The target is a TauD/TfdA-like domain-containing protein from a Gammaproteobacteria bacterium.

Target sequence: MPKSYALRKFDDATPAEIEAALEHGDLVFFERCPIELPSDADMAFLRNDLPQQSRVKNISYHPETDSVPRFDAPEHVRRRVTAILKAHHAAVTKYLQKNIPNLVPGWTVGTTSFRAVEEEGRDLKARSSSEIVHIDAGAYGATNGNRIMRFFVNLSPSRDRVWGTKGSFSKLFEKHAALAIVARGNSRRITLRKGFADRCFTGLISGLSKLYPLARVLDSSPYDRAMRRIHNYMKESLYFRADSSDYREMRFPPLCAWSVFSDGFSHSVVSGQYAFATTILIPLENCRTPEQAPYHILAAAK

Starting minibinder: MTEEERRRLLMLLLARLADDFPAADPRDAERFREFSDGHIYKAIRAGDFDRAFALLVAFVMNPDDDDELEQYVR

Modelled complex:
């Protein structure tokens, strides 16, 4: 039996307490979801009707186009799921504007997704990289050192969603010398700043983003590539995967919520069905404890 | 932008990203090539440049998440 992780409750926490926990690489857990959830009828639709109408396992609302990707289902089904995800996206946005106000300036609230698939059992045949403990790198495209934050809700009426963790990026980087080695790639030291070719491409992307706002996710930096190498090492190294000494399981009860800087908190999805996830990009400059940010950790490691 | 300008832009973006993914892992480059050949180039050849761009963005945002990518390729 894996050791359990005791979740710290933030239901009564102040904004300052929530911000501090996120920045320290801690998971922020709300035993009772702090935002309004869909109606009982809409939750029943998501759990029971939508999976029978569609073969897609994950449906994402895009605020930049006010839409979900087209999928093979009747128009009224697509309209209804879009309205539900849009309402959730708005509720998460409003909640975070009030409760992490120092992190908000210049942020991007990205996609809001609904996932209906049962994660357990899929692991035996098509084990995806999400089931191996990792940190997010490339999970929102290029960040250029900015933080990836996610806000989750367990929409199961009766079952826990279960995550694994090996702790924060900061702790893993200190423990595993190999992370600094892989971060270097083919260089003798960790390179984080854009070179000349990168800066030229950034110029192209800046112009393009006026027409296509998501073009910015294409503008990778040496930081993004270093984090991608670390991510791939965590998923592929037999030595990292075999080290279960700090492994803990987290159990997220029905209708709870949690949030984390997922670039700085290691995680895997062990089991669960029916979840919301909202992805947010937080400017690095808004963080008050920069020594916990992966960008600064890599910069200090020379 | 004209259709030819959009085609050239997409080819430039694809070429740039084909260089970026190997810097991390050859398997990322292989997955990018497979996704590009299977979906992105098909959209470009059909003249559906908005779809090609959306597919490129989707892959870059979710290179390891087949469930997420599935919703874009239908």

All structures and effects on binding here are a prediction model's informed guesses, not measurements.

Does giving the binder aspartate in place of Arg27 and leucine in place of Asp64 improve binding, or is it a liability? It's a severe predicted liability. Arg27, in helix 2, and Asp64, in a loop, originally form salt bridges with target Glu236 and Arg228. Neither replacement suits those partners, but the mutant cannot be placed reliably enough to assign blame.

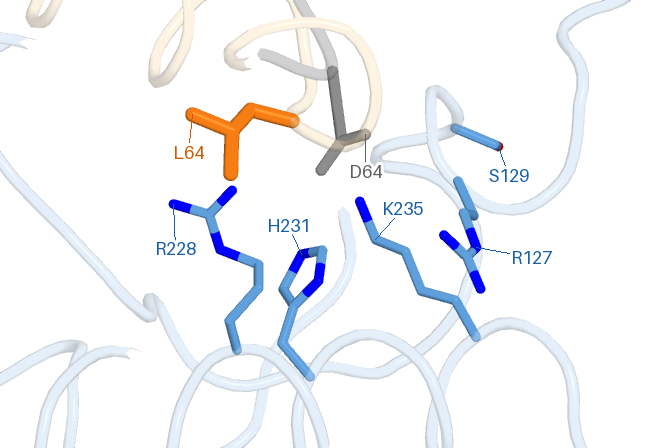
Leucine (orange) in place of binder Asp64 (gray), with target residues including Arg127 and Arg228 in blue. Here and below, any dashes link polar atoms that lie close in one sampled model; the text follows the consensus of the predictions, so the two can differ.

True or false: lysine in place of Arg16, with phenylalanine in place of Tyr72, changes binding very little? False; predicted binding improves. In helix 1, lysine preserves the salt bridge to target Asp198 and the packing against Phe201. In helix 4, phenylalanine keeps target Pro69 but gives up His62. These contacts don't readily explain the gain. This mutant becomes the parent sequence.

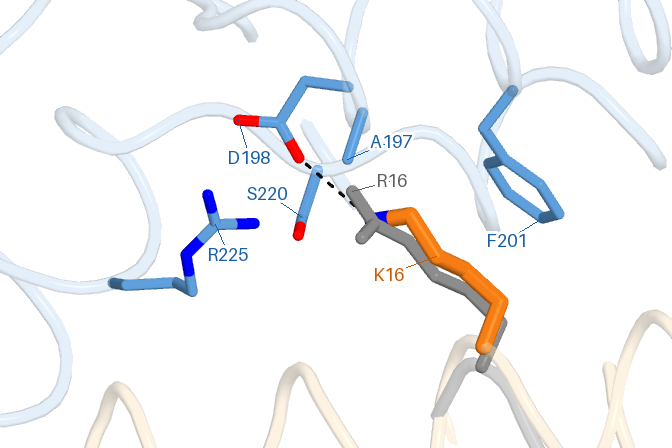
Lysine in place of binder Arg16, with target Asp198, Phe201 and Arg225.

Is phenylalanine in place of Pro63, with glutamate in place of Asp67, favourable or unfavourable? Unfavourable, as modelled. Loop position 63 only grazes the target either way. In helix 4, the longer acid retains target Arg122 but loses Arg115 and Lys57, suggesting that reach matters alongside charge. Binder Asp28 also loses its bridge to target Arg228.

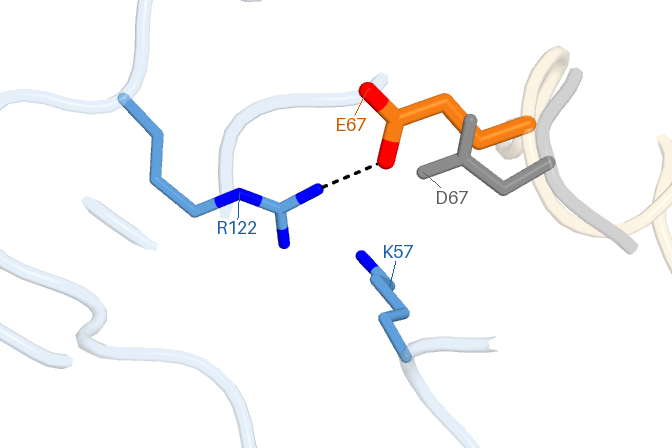
Glutamate in place of binder Asp67, the old binder overlaid on the new pose, with target Lys57 and Arg122.

What's the effect of methionine in place of Val60 and alanine in place of Gln71? Strongly negative, by prediction. In helix 3, methionine trades target Val217 for Tyr140. In helix 4, alanine cannot reproduce glutamine's hydrogen bonds to the backbone of target Asn58 and Ser60, a plausible source of the loss.

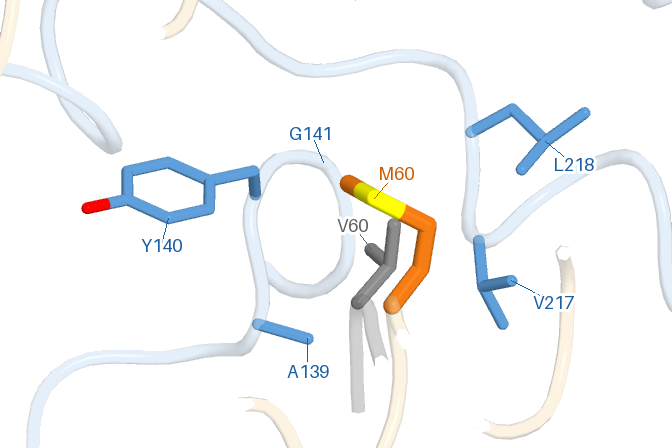
Methionine in place of binder Val60, with target Tyr140, Val217 and Leu218.

What happens when the binder carries serine in place of Asp66 and phenylalanine in place of Gln71? Predicted binding deteriorates sharply. Position 66, in helix 4, merely brushes target Ser128 before and after. Phenylalanine forfeits glutamine's hydrogen bonds without finding a stable contact, and the binder shifts, so suspicion falls on position 71.

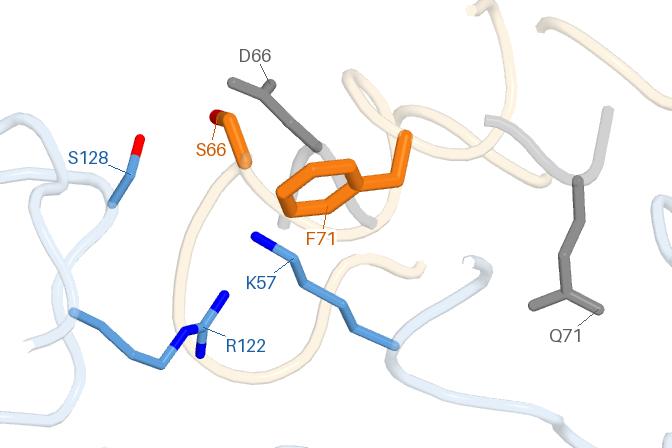
Phenylalanine and serine in place of binder Gln71 and Asp66, the old binder overlaid on the new pose, with target Lys57, Arg122 and Ser128.

What's the verdict on arginine in place of Met61 and leucine in place of Phe72? Neutral: computed binding is about level. Arginine, in helix 3, keeps methionine's packing against target Tyr140 and Val217, adding a salt bridge to Glu64 and a hydrogen bond to His62. Leucine scarcely reaches target Pro69, so a gain and a loss may cancel. The parent sequence stays.

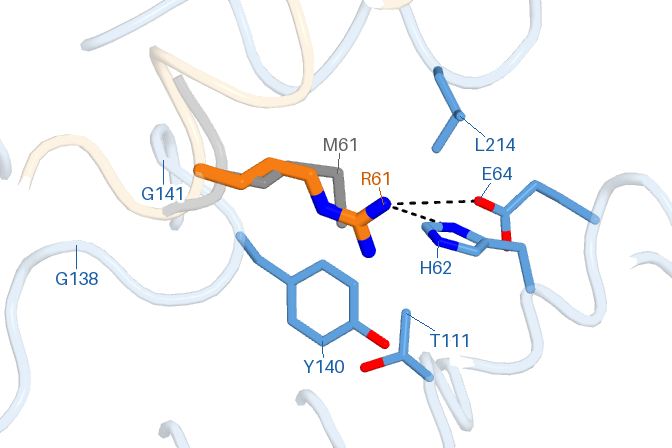
Arginine in place of binder Met61, with target His62, Glu64 and Tyr140.

Do valine in place of Arg6 and isoleucine in place of Met61 improve binding, or are they a liability? A large liability, the model predicts. In helix 1, valine meets target Leu211, where arginine only skimmed Tyr212. But binder positions 60 and 61 both lose target Val217, perhaps because branched isoleucine fits less well than a long, flexible side chain.

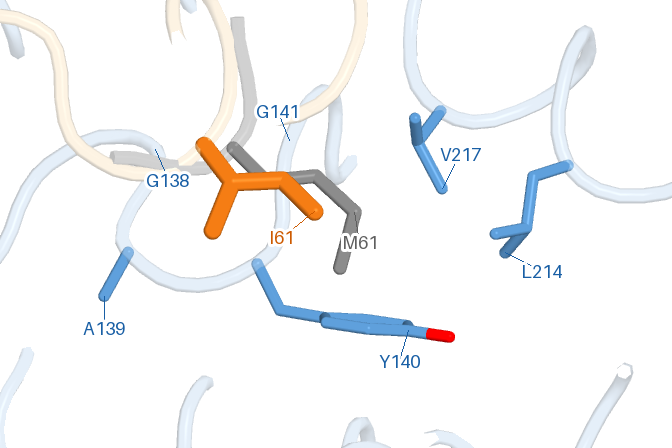
Isoleucine in place of binder Met61, with target Tyr140, Leu214 and Val217.

True or false: glutamine in place of Ala23, with arginine in place of Met61, makes little difference? False; modelled binding improves. Glutamine, in helix 1, keeps the backbone hydrogen bond to target Arg229 and adds packing and a hydrogen bond with Arg225. Arginine again pairs with target Glu64, retaining Val217 though not Tyr140. Both new polar contacts may contribute, and both replacements enter the parent sequence.

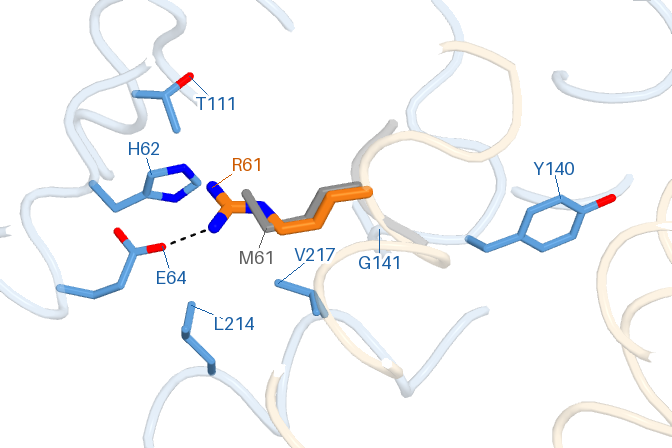
Arginine in place of binder Met61, with target Glu64, Tyr140 and Val217.

Is threonine in place of Asp20, with tyrosine in place of Asp64, favourable or unfavourable? Highly unfavourable in the prediction. Asp20, in helix 1, bonds to target Ser220 and Arg225, which threonine hardly reaches. Tyrosine rests against target Arg127 but sacrifices the bridge to Arg228. Removing two acids from this arginine-rich surface probably explains the decline.

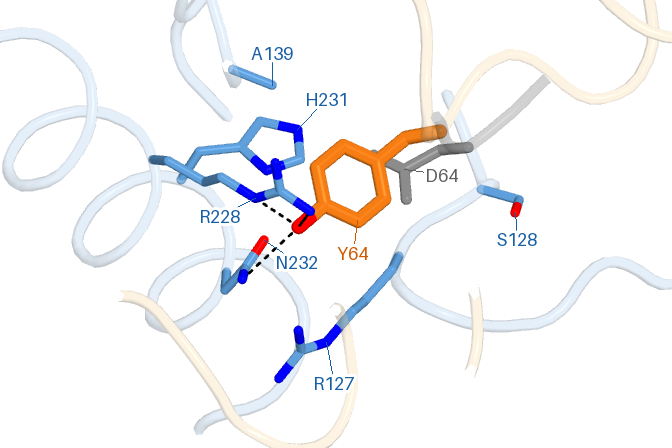
Tyrosine in place of binder Asp64, with target Arg127 and Arg228.

What's the effect of aspartate in place of Ala24 and phenylalanine in place of Asp25? Very negative, as computed. Where helix 1 ends, the new aspartate bridges to target Arg229 instead of packing against Arg225 and Arg228. Phenylalanine exchanges a hydrogen bond to target Asn232 for packing. Binder Lys16 also loses target Asp198, so the new contacts may come at the expense of better ones.

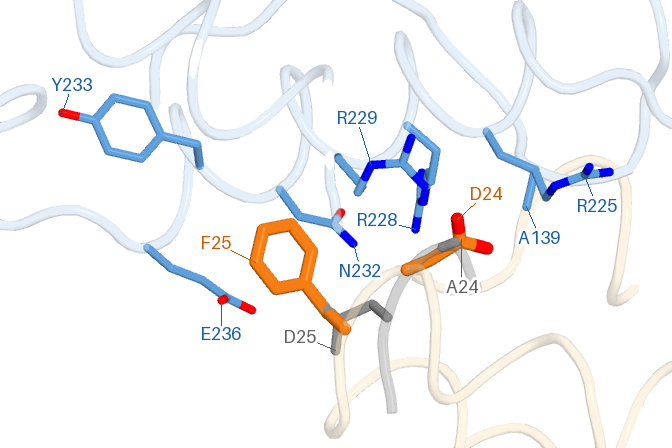
Aspartate and phenylalanine in place of binder Ala24 and Asp25, with target Arg228, Arg229 and Asn232.

What happens with asparagine in place of Ala24 and isoleucine in place of Glu68? Binding is expected to improve. Asparagine still lies against target Arg228, though no longer Arg225. Isoleucine, in helix 4, trades hydrogen bonds with target Asn58 and Ser60 for packing against Asn58, which gains a hydrogen bond from binder Asp65. That division of labour may help. The parent sequence takes both replacements.

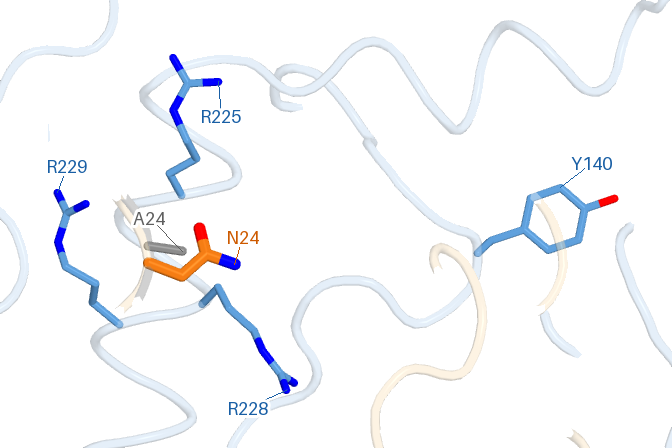
Asparagine in place of binder Ala24, with target Arg225, Arg228 and Arg229.

What's the verdict on glutamine in place of Arg27 and tyrosine in place of Gln71? Neutral, with predicted binding roughly unchanged. Glutamine loses the bridge to target Glu236 but turns a like-charge encounter with Arg127 into a hydrogen bond. Tyrosine packs broadly and bonds to the target backbone at Pro69 instead of Asn58, which may be why it is tolerated when the phenylalanine mutant fares badly. Neither replacement is kept.

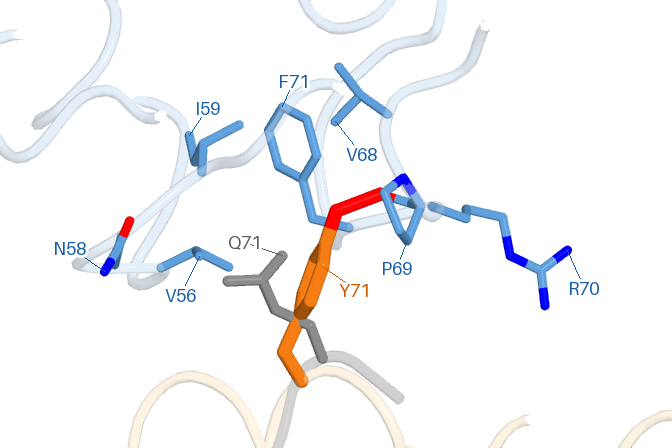
Tyrosine in place of binder Gln71, with target Val56, Pro69, Arg70 and Phe71.

Do isoleucine in place of Arg61 and alanine in place of Asp64 improve binding, or are they a liability? They're a major predicted liability. Isoleucine holds target Val217 but loses Glu64 and Tyr140. Alanine keeps a backbone hydrogen bond to target Ser128, while both it and binder Asp28 are left without a bridge to target Arg228. The missing charge pairs are the likely cause.

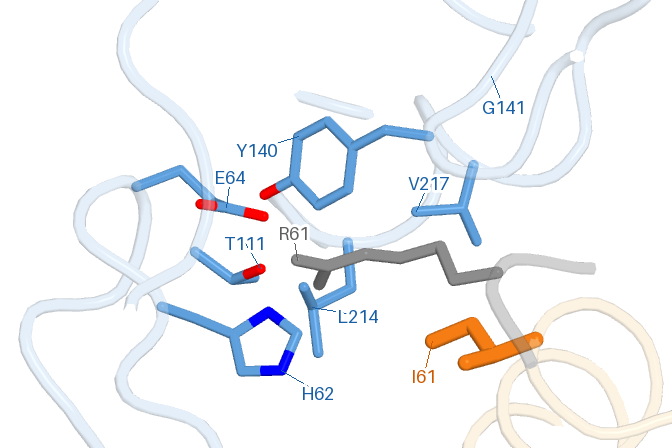
Isoleucine in place of binder Arg61, with target Glu64, Tyr140 and Val217.

True or false: serine in place of Asp25, with histidine in place of Arg27, changes binding very little? False; computed binding deteriorates. Serine hydrogen-bonds to target Arg127 and Asn232, and histidine leans on Arg127, but the pair's salt bridges to Arg127 and Glu236 vanish. Relieving like-charge contacts apparently doesn't compensate.

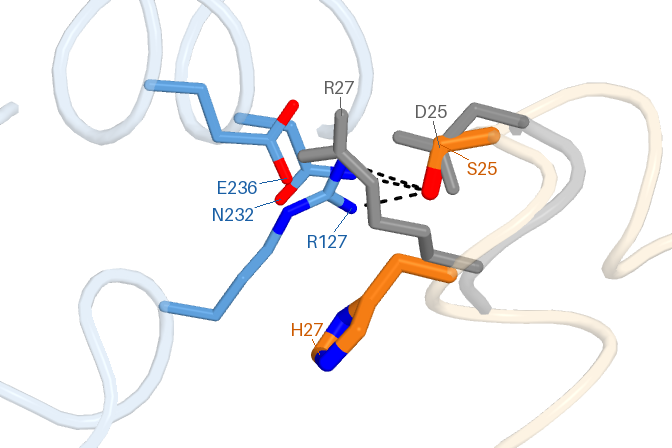
Serine and histidine in place of binder Asp25 and Arg27, with target Arg127, Asn232 and Glu236.

The best design carries Lys16, Gln23, Asn24, Arg61, Ile68 and Phe72, and is predicted to bind far better than the start, with a confidently modelled interface.

Final sequence: MTEEERRRLLMLLLAKLADDFPQNDPRDAERFREFSDGHIYKAIRAGDFDRAFALLVAFVRNPDDDDILEQFVR

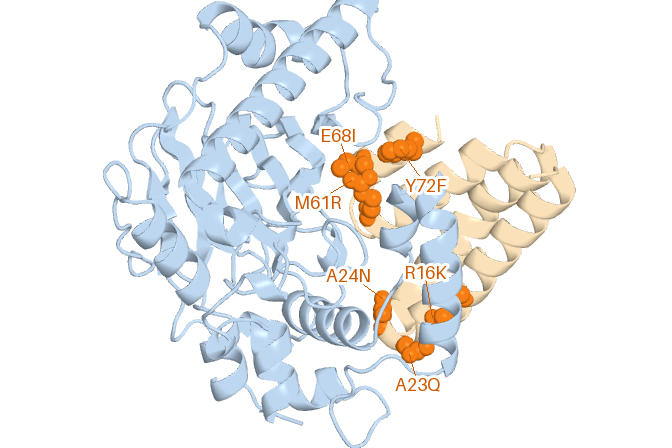
The final complex, target pale blue and binder pale orange, with side chains that differ from the start as orange spheres.

So what does this target want? The predictions favour a nonpolar binder face, here Leu9, Leu13, Phe53, Leu56, Val57 and Val60, against the target's helical patch from Phe201 to Leu218. Beside it, they favour binder acids at 20, 25, 28, 64 and 67 facing target arginines, with Lys16 and Arg61 meeting target Asp198 and Glu64. The preferred binder also has amides at 23 and 24, nonpolar packing at 68 and 72, and a side chain at 71 that hydrogen-bonds to the target backbone.

Because replacements come in pairs, individual credit remains an inference. Still, the predictions argue against removing the binder's acids, especially Asp64, against isoleucine at 61, and against alanine or phenylalanine at 71.